The starting design is a 92-residue minibinder against a bacterial nucleotidyltransferase family protein.

Target: MAASDLFTRKEQDFLKTLLDEGVEFMVVGLAAAALQGVPAVTQDIDLWFAHRGDEKMIGALRKAGVSYIPPSEHNPPLLVGEAADLFDVVAHMHGLGSFEEERAHAKIVKIGRMNLPVLSLERIIASKEATGRPKDLAILPVLRDALRVID

Starting binder: GKTIEEVSSSEALSKIRDFANELFEEHRKAKEKKSGAKEFEIGNYLYVVVIPKKGMAFVSIYEKDDKGEPHFRPVFQIVKEKSGELDFYLLN

Predicted complex (target, then binder):
Amino acid sequence: MAASDLFTRKEQDFLKTLLDEGVEFMVVGLAAAALQGVPAVTQDIDLWFAHRGDEKMIGALRKAGVSYIPPSEHNPPLLVGEAADLFDVVAHMHGLGSFEEERAHAKIVKIGRMNLPVLSLERIIASKEATGRPKDLAILPVLRDALRVID
Amino acid sequence: GKTIEEVSSSEALSKIRDFANELFEEHRKAKEKKSGAKEFEIGNYLYVVVIPKKGMAFVSIYEKDDKGEPHFRPVFQIVKEKSGELDFYLLN
């Protein structure tokens, strides 16, 4: 688990600010898989928020120097700020239950002193199977092999 | 919905336009695209003008309390027309 190698100091401070302010979120996607030991390369860090755009989230983002841009006809939901340049906001999670249902089974990855909730590898696989895009299907063998070894 | 003029003084709108133009130019010139932000305060309001890596611009308007908590937060997209004029479109 090379968790500190996945995030810069600023990115760790950003995530810690969200946690300290009580924002409910999970890391999902390939970054979540990498945090659980999958040998996957990803530049983007996908975040799934329980209450996207609510006052608690907005306040925590401001404290971290990050702006939230709500989705529109011309843009997805966005995080804008130096600490969040590699973070993407998930608009929809195919094939999964509600945030609350999935959060109950999230893995906790320790990064320094913060406990980062991460969508389990099993649920990442389920979501990619449901989405079914060529790039999602292409990574499934690697994820399935990792699940058999890791847990 | 609300227009940018309904929620911004003439002084604030002038600064929003200046910062947006600065951010558009900085983003256009950058070799490696990254986000940019400029902010200012007038009275109890904080204005945050941003440009994501992809180059669209936005302004968020916050009303600050003593703790810095946001209470009012419209967001407008800032679109630069071919004429050079800036148009503002309320998000949601």

The binder lays its strands across a largely nonpolar patch. Its V50 and P52 rest on target V80, F58 on target I69, N75 and L78, and V75 and L91 on target P70. At one edge, binder E39 forms a salt bridge with target R62; at another, binder S35 hydrogen-bonds to target D85.

All structures and effects here are computed, and none has been confirmed by experiment. Each mutant is built on and compared with the best design so far, the reference, which is initially the starting design.

## Mutant 1

With F to M at position 58 and Q to I at 77, computed binding goes down sharply. The phenylalanine spans target I69, N75 and L78, whereas methionine reaches only I69. Isoleucine loses the glutamine's faint touch on target H74, and the binder shifts. Losing the broad ring is a plausible cause, though the mutations are not separated.

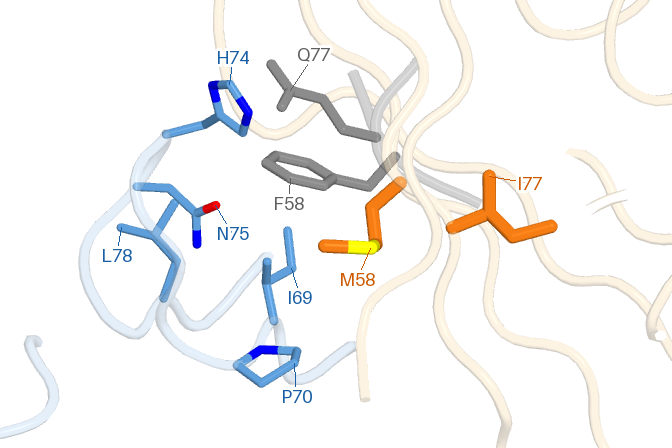
Positions 58 (F to M) and 77 (Q to I) near target I69, H74, N75 and L78, with old side chains gray, new ones orange and target residues blue. These views use one predicted model apiece and draw its polar contacts as dashes; the description keeps to bonds found in a majority of the models.

## Mutant 2

Changing V to A at position 50 and N to E at 92 sends computed binding down. Alanine still meets target V80, but offers less nonpolar surface. Glutamate settles against target P70, which asparagine only grazes, while binder M56 leaves target H74 and N75.

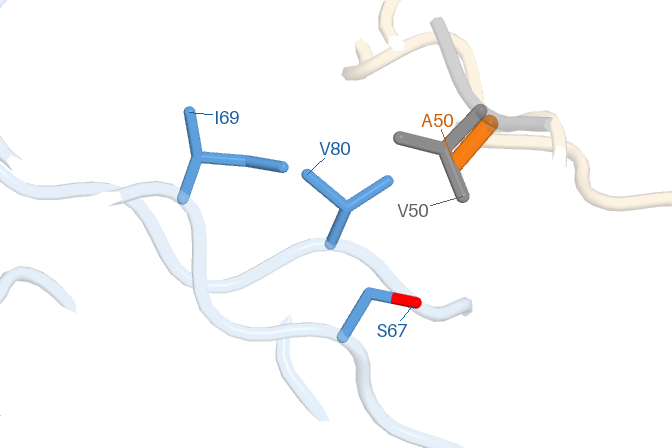
V to A at position 50, beside target S67, I69 and V80.

## Mutant 3

Here S goes to Q at position 35 and V to Y at 50, and computed binding goes far down. No reliable placement emerges. Glutamine may be too long to reproduce the serine's hydrogen bond to target D85, and tyrosine may crowd target V80.

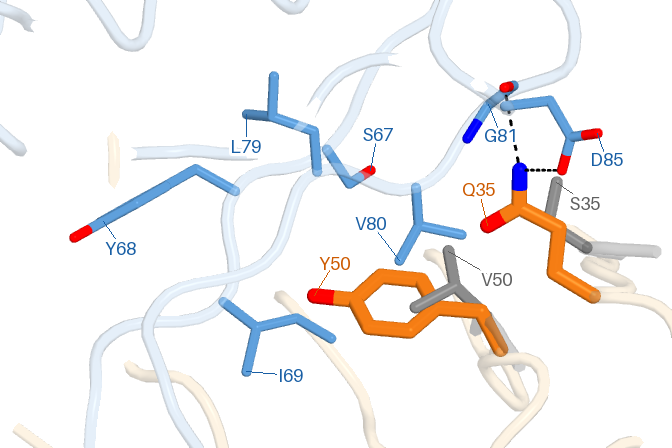
S to Q at position 35 and V to Y at 50, with target I69, V80, G81 and D85.

## Mutant 4

P to F at position 52, with K to I at 53, takes computed binding down steeply. The docking becomes uncertain. In the reference, the compact proline sits on target V80 and the lysine lies against target D85. A large ring may not fit there, and isoleucine offers the acid no positive charge.

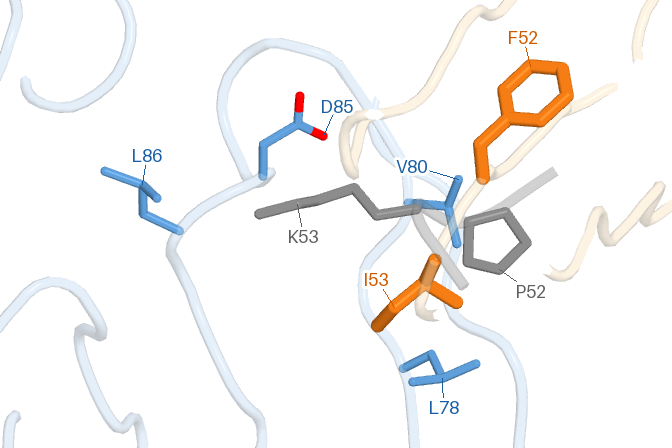
P to F at position 52 and K to I at 53, laid onto the reference pose near target V80 and D85.

## Mutant 5

After V to Y at position 75 and N to L at 92, computed binding goes down. Tyrosine extends the valine's contact from target P70 to I69, but binder L91 comes off P70, and the new leucine only brushes it. The larger ring may gain its contact at a neighbor's expense.

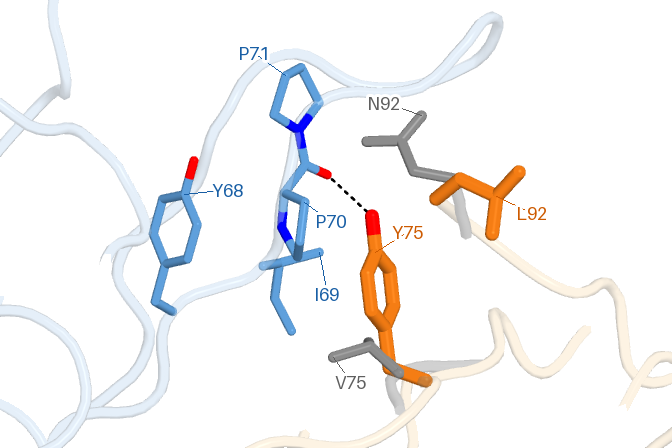
V to Y at position 75 and N to L at 92, by target I69, P70 and P71.

## Mutant 6

This mutant has Q to V at position 77 and L to E at 91; computed binding goes down. Valine makes no lasting contact. Glutamate lies against target S72 instead of P70, and binder V75 lets go of P70 too. Uncovering that nonpolar ring may outweigh the new hydrogen bonds from binder S35 to the backbone of target G81 and E82.

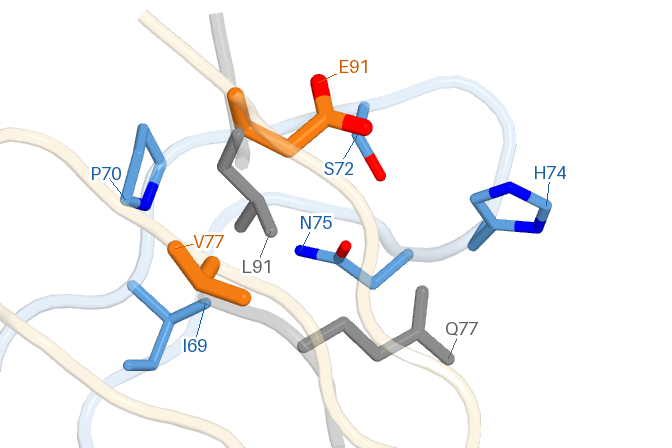
L to E at position 91 and Q to V at 77, near target P70, S72 and H74.

## Mutant 7

Replacing R with Q at position 73 and L with N at 91 drives computed binding a long way down. The model cannot place the binder with confidence. Arginine's long chain lies on target I58 in the reference, and leucine on target P70, so both mutations probably remove useful hydrocarbon.

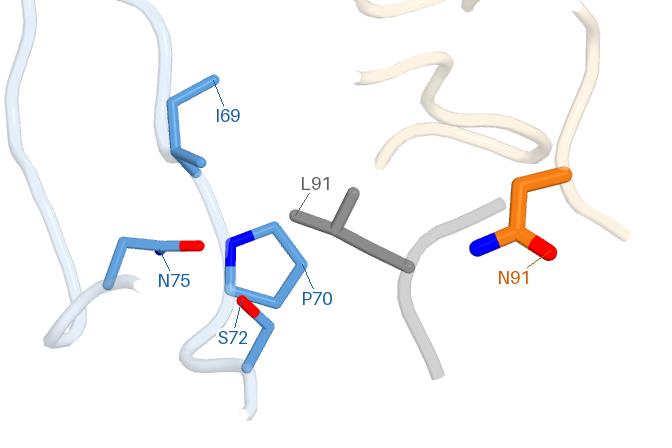
L to N at position 91, laid onto the reference pose near target P70 and S72.

## Mutant 8

With K to R at position 34 and L to Q at 91, computed binding goes down. Arginine, like lysine, merely skims target D85. Glutamine stays on target P70, so lost contacts do not explain the drop, though an amide is presumably a poorer partner for proline than leucine is.

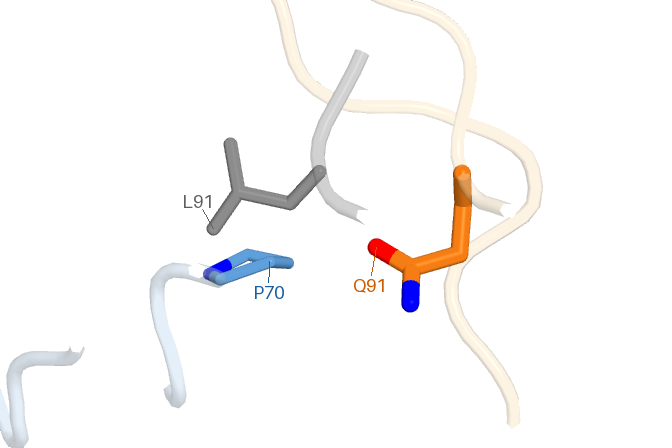
L to Q at position 91 beside target P70, with the old binder laid onto the new pose.

## Mutant 9

For L to Y at position 46 plus I to L at 51, computed binding goes down. Tyrosine leans on target R62, which leucine hardly reaches, and position 51 stays marginal to target V80. The contacts offer no clear reason for the loss.

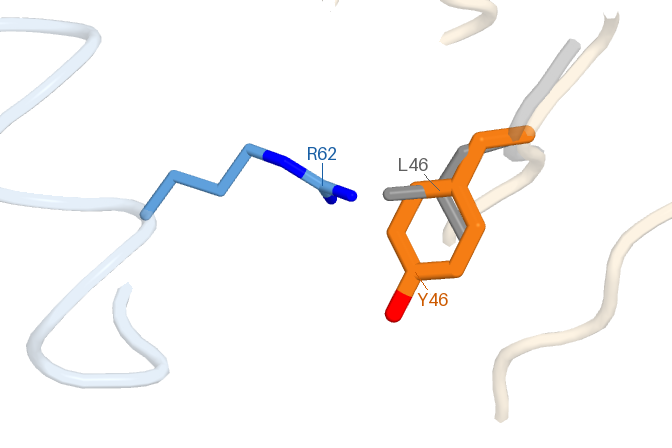
L to Y at position 46, next to target R62.

## Mutant 10

E to Q at position 6 and D to N at 87 send computed binding up. Neither position holds a steady target contact, before or after. Elsewhere, binder S35 gains a hydrogen bond to the backbone of target G81, and binder K53 eases off target D85. Removing negative charge might help near the target's acidic residues, but that is conjecture. Both mutations carry forward in the new reference.

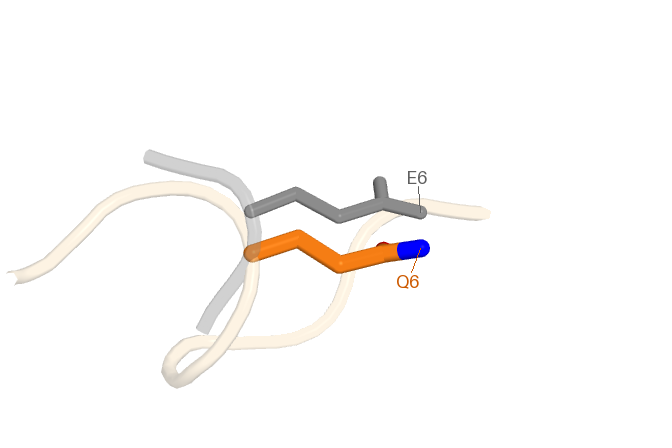
E to Q at position 6, with no target residue close enough to draw.

## Mutant 11

With L to I at position 46 and Y to F at 62, computed binding is essentially unchanged. Isoleucine moves onto target R62, phenylalanine keeps the tyrosine's contact with R62 and adds target I58, and binder H71 hydrogen-bonds to target E55. The tyrosine hydroxyl seems dispensable, but the added contacts bring no net gain, and the reference stays.

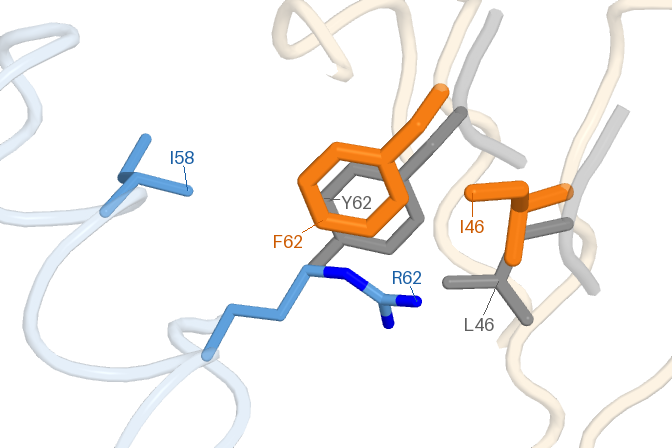
Y to F at position 62 and L to I at 46, by target I58 and R62.

## Mutant 12

Putting in V to D at position 50 and F to K at 72 brings computed binding down heavily. No dependable pose remains. These side chains cover target V80 and I58, respectively, in the reference, and burying charges against such nonpolar partners is likely to be costly.

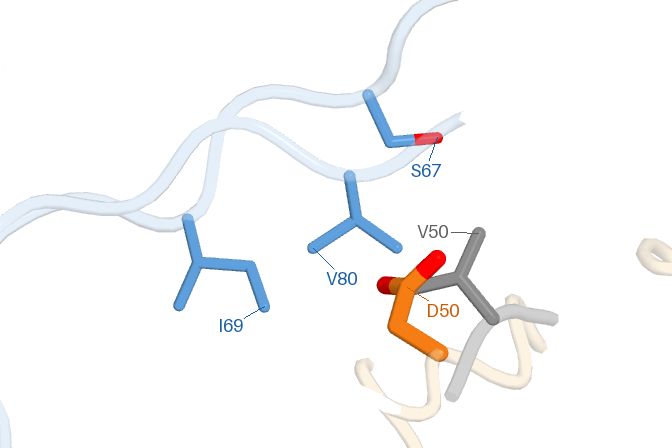
V to D at position 50, facing target S67, I69 and V80.

## Mutant 13

The mutations are I to M at position 51 and F to M at 72, and computed binding goes down a great deal. Position 72 stays on target I58, position 51 loses its light touch on target V80, and binder S35 loses its bond to target G81. These modest changes hardly explain so large a drop.

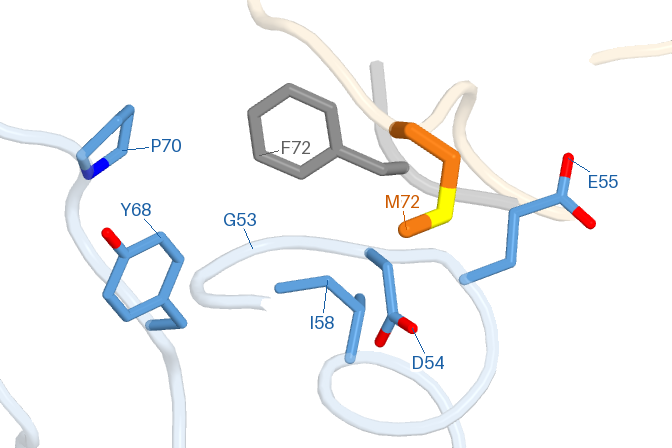
F to M at position 72, near target E55, I58, Y68 and P70.

## Mutant 14

When P becomes L at position 52 and V becomes I at 75, computed binding goes sharply down. The binder has no convincing placement. Both mutations add bulk at existing contacts, on target V80 and P70, which echoes the enlargements in mutants 4 and 5 and suggests little spare room.

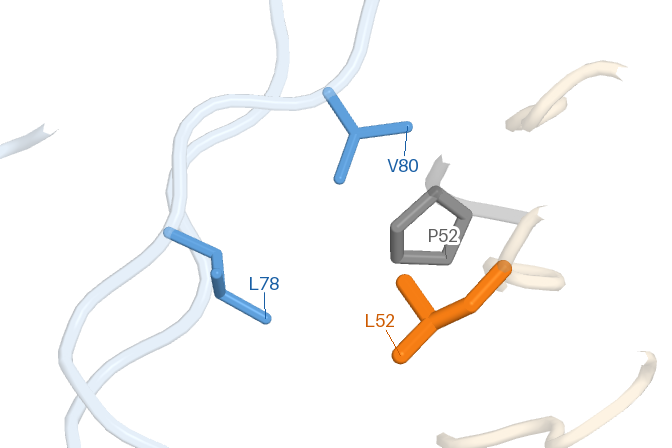
P to L at position 52, beside target L78 and V80.

## Mutant 15

Pairing K to H at position 34 with L to Y at 46 takes computed binding down. Histidine remains at the fringe of target D85, and tyrosine again reaches target R62. Both mutants with this tyrosine lose ground, which casts suspicion on it without isolating it.

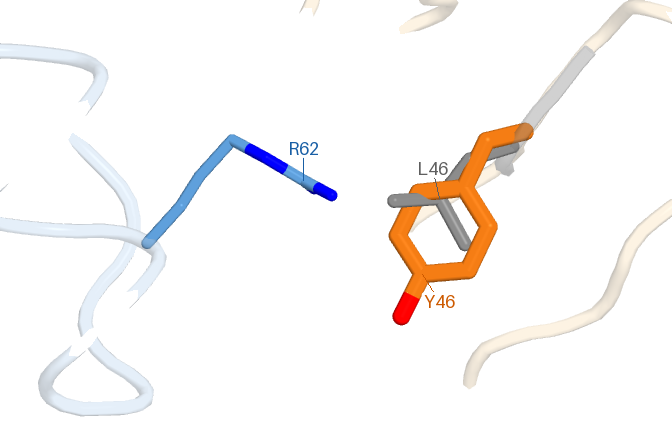
L to Y at position 46, alongside target R62.

## Mutant 16

With F to M at position 72 and N to E at 92, computed binding holds about level, and the reference is retained. Methionine preserves the contact with target I58, while glutamate drifts clear of target P70. Unless their effects cancel, both are tolerated, which points to position 51 as the problem in mutant 13 and position 50 in mutant 2.

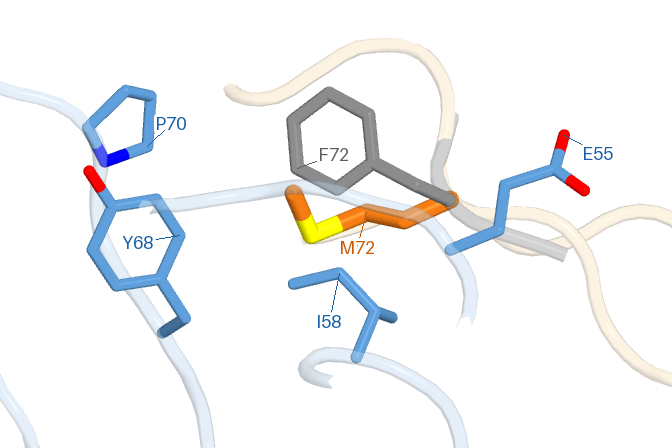
F to M at position 72, with target E55, I58, Y68 and P70.

## Mutant 17

On changing P to S at position 52 and K to P at 53, computed binding goes up. Serine keeps the contact with target V80, and proline rests on target D85, which the lysine only grazes in the reference. Binder V50 gains target S67, while F58 leaves target N75. Moving the proline along may shape the loop better, though neither mutation can be credited alone. Both are kept.

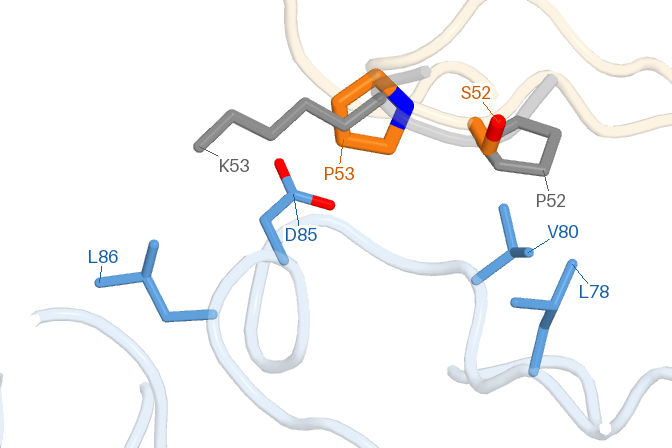
P to S at position 52 and K to P at 53, near target L78, V80, D85 and L86.

## What the target wants

The best design is mutant 17, which combines Q6, N87, S52 and P53. It has a confidently predicted interface and better computed binding than the start.

Final binder: GKTIEQVSSSEALSKIRDFANELFEEHRKAKEKKSGAKEFEIGNYLYVVVISPKGMAFVSIYEKDDKGEPHFRPVFQIVKEKSGELNFYLLN

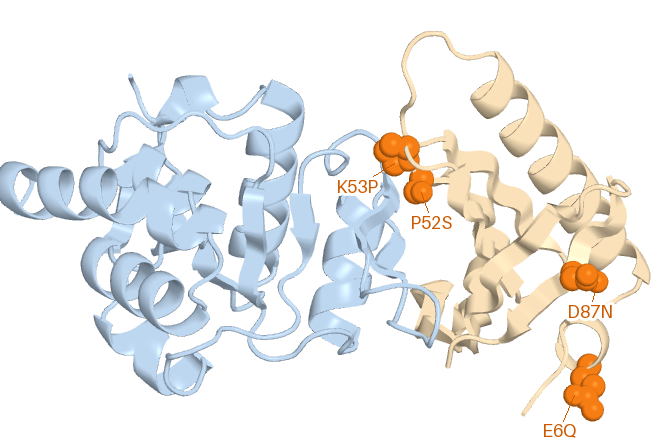
The final complex, target pale blue and binder pale orange, with side chains that differ from the start as orange spheres.

The predictions favor closely fitted nonpolar side chains on the binder: valine at 50 against target S67 and V80, phenylalanine at 58 on target I69 and L78, phenylalanine or methionine at 72 on target I58, and valine at 75 with leucine at 91 around target P70.

At the edges, they favor a small residue at binder position 52 followed by proline, serine at 35 bonding to target G81 and D85, and an aromatic ring at 62 on target R62. The salt bridge from binder E39 to R62 persists but is never tested by mutation.

They disfavor extra bulk at binder positions 50, 52 and 75, charges facing target V80 or I58, polar replacements at 91, tyrosine at 46 and probably methionine at 51. Because mutations come in pairs, each of these preferences is an inference, and an extra contact alone is a poor guide to predicted binding.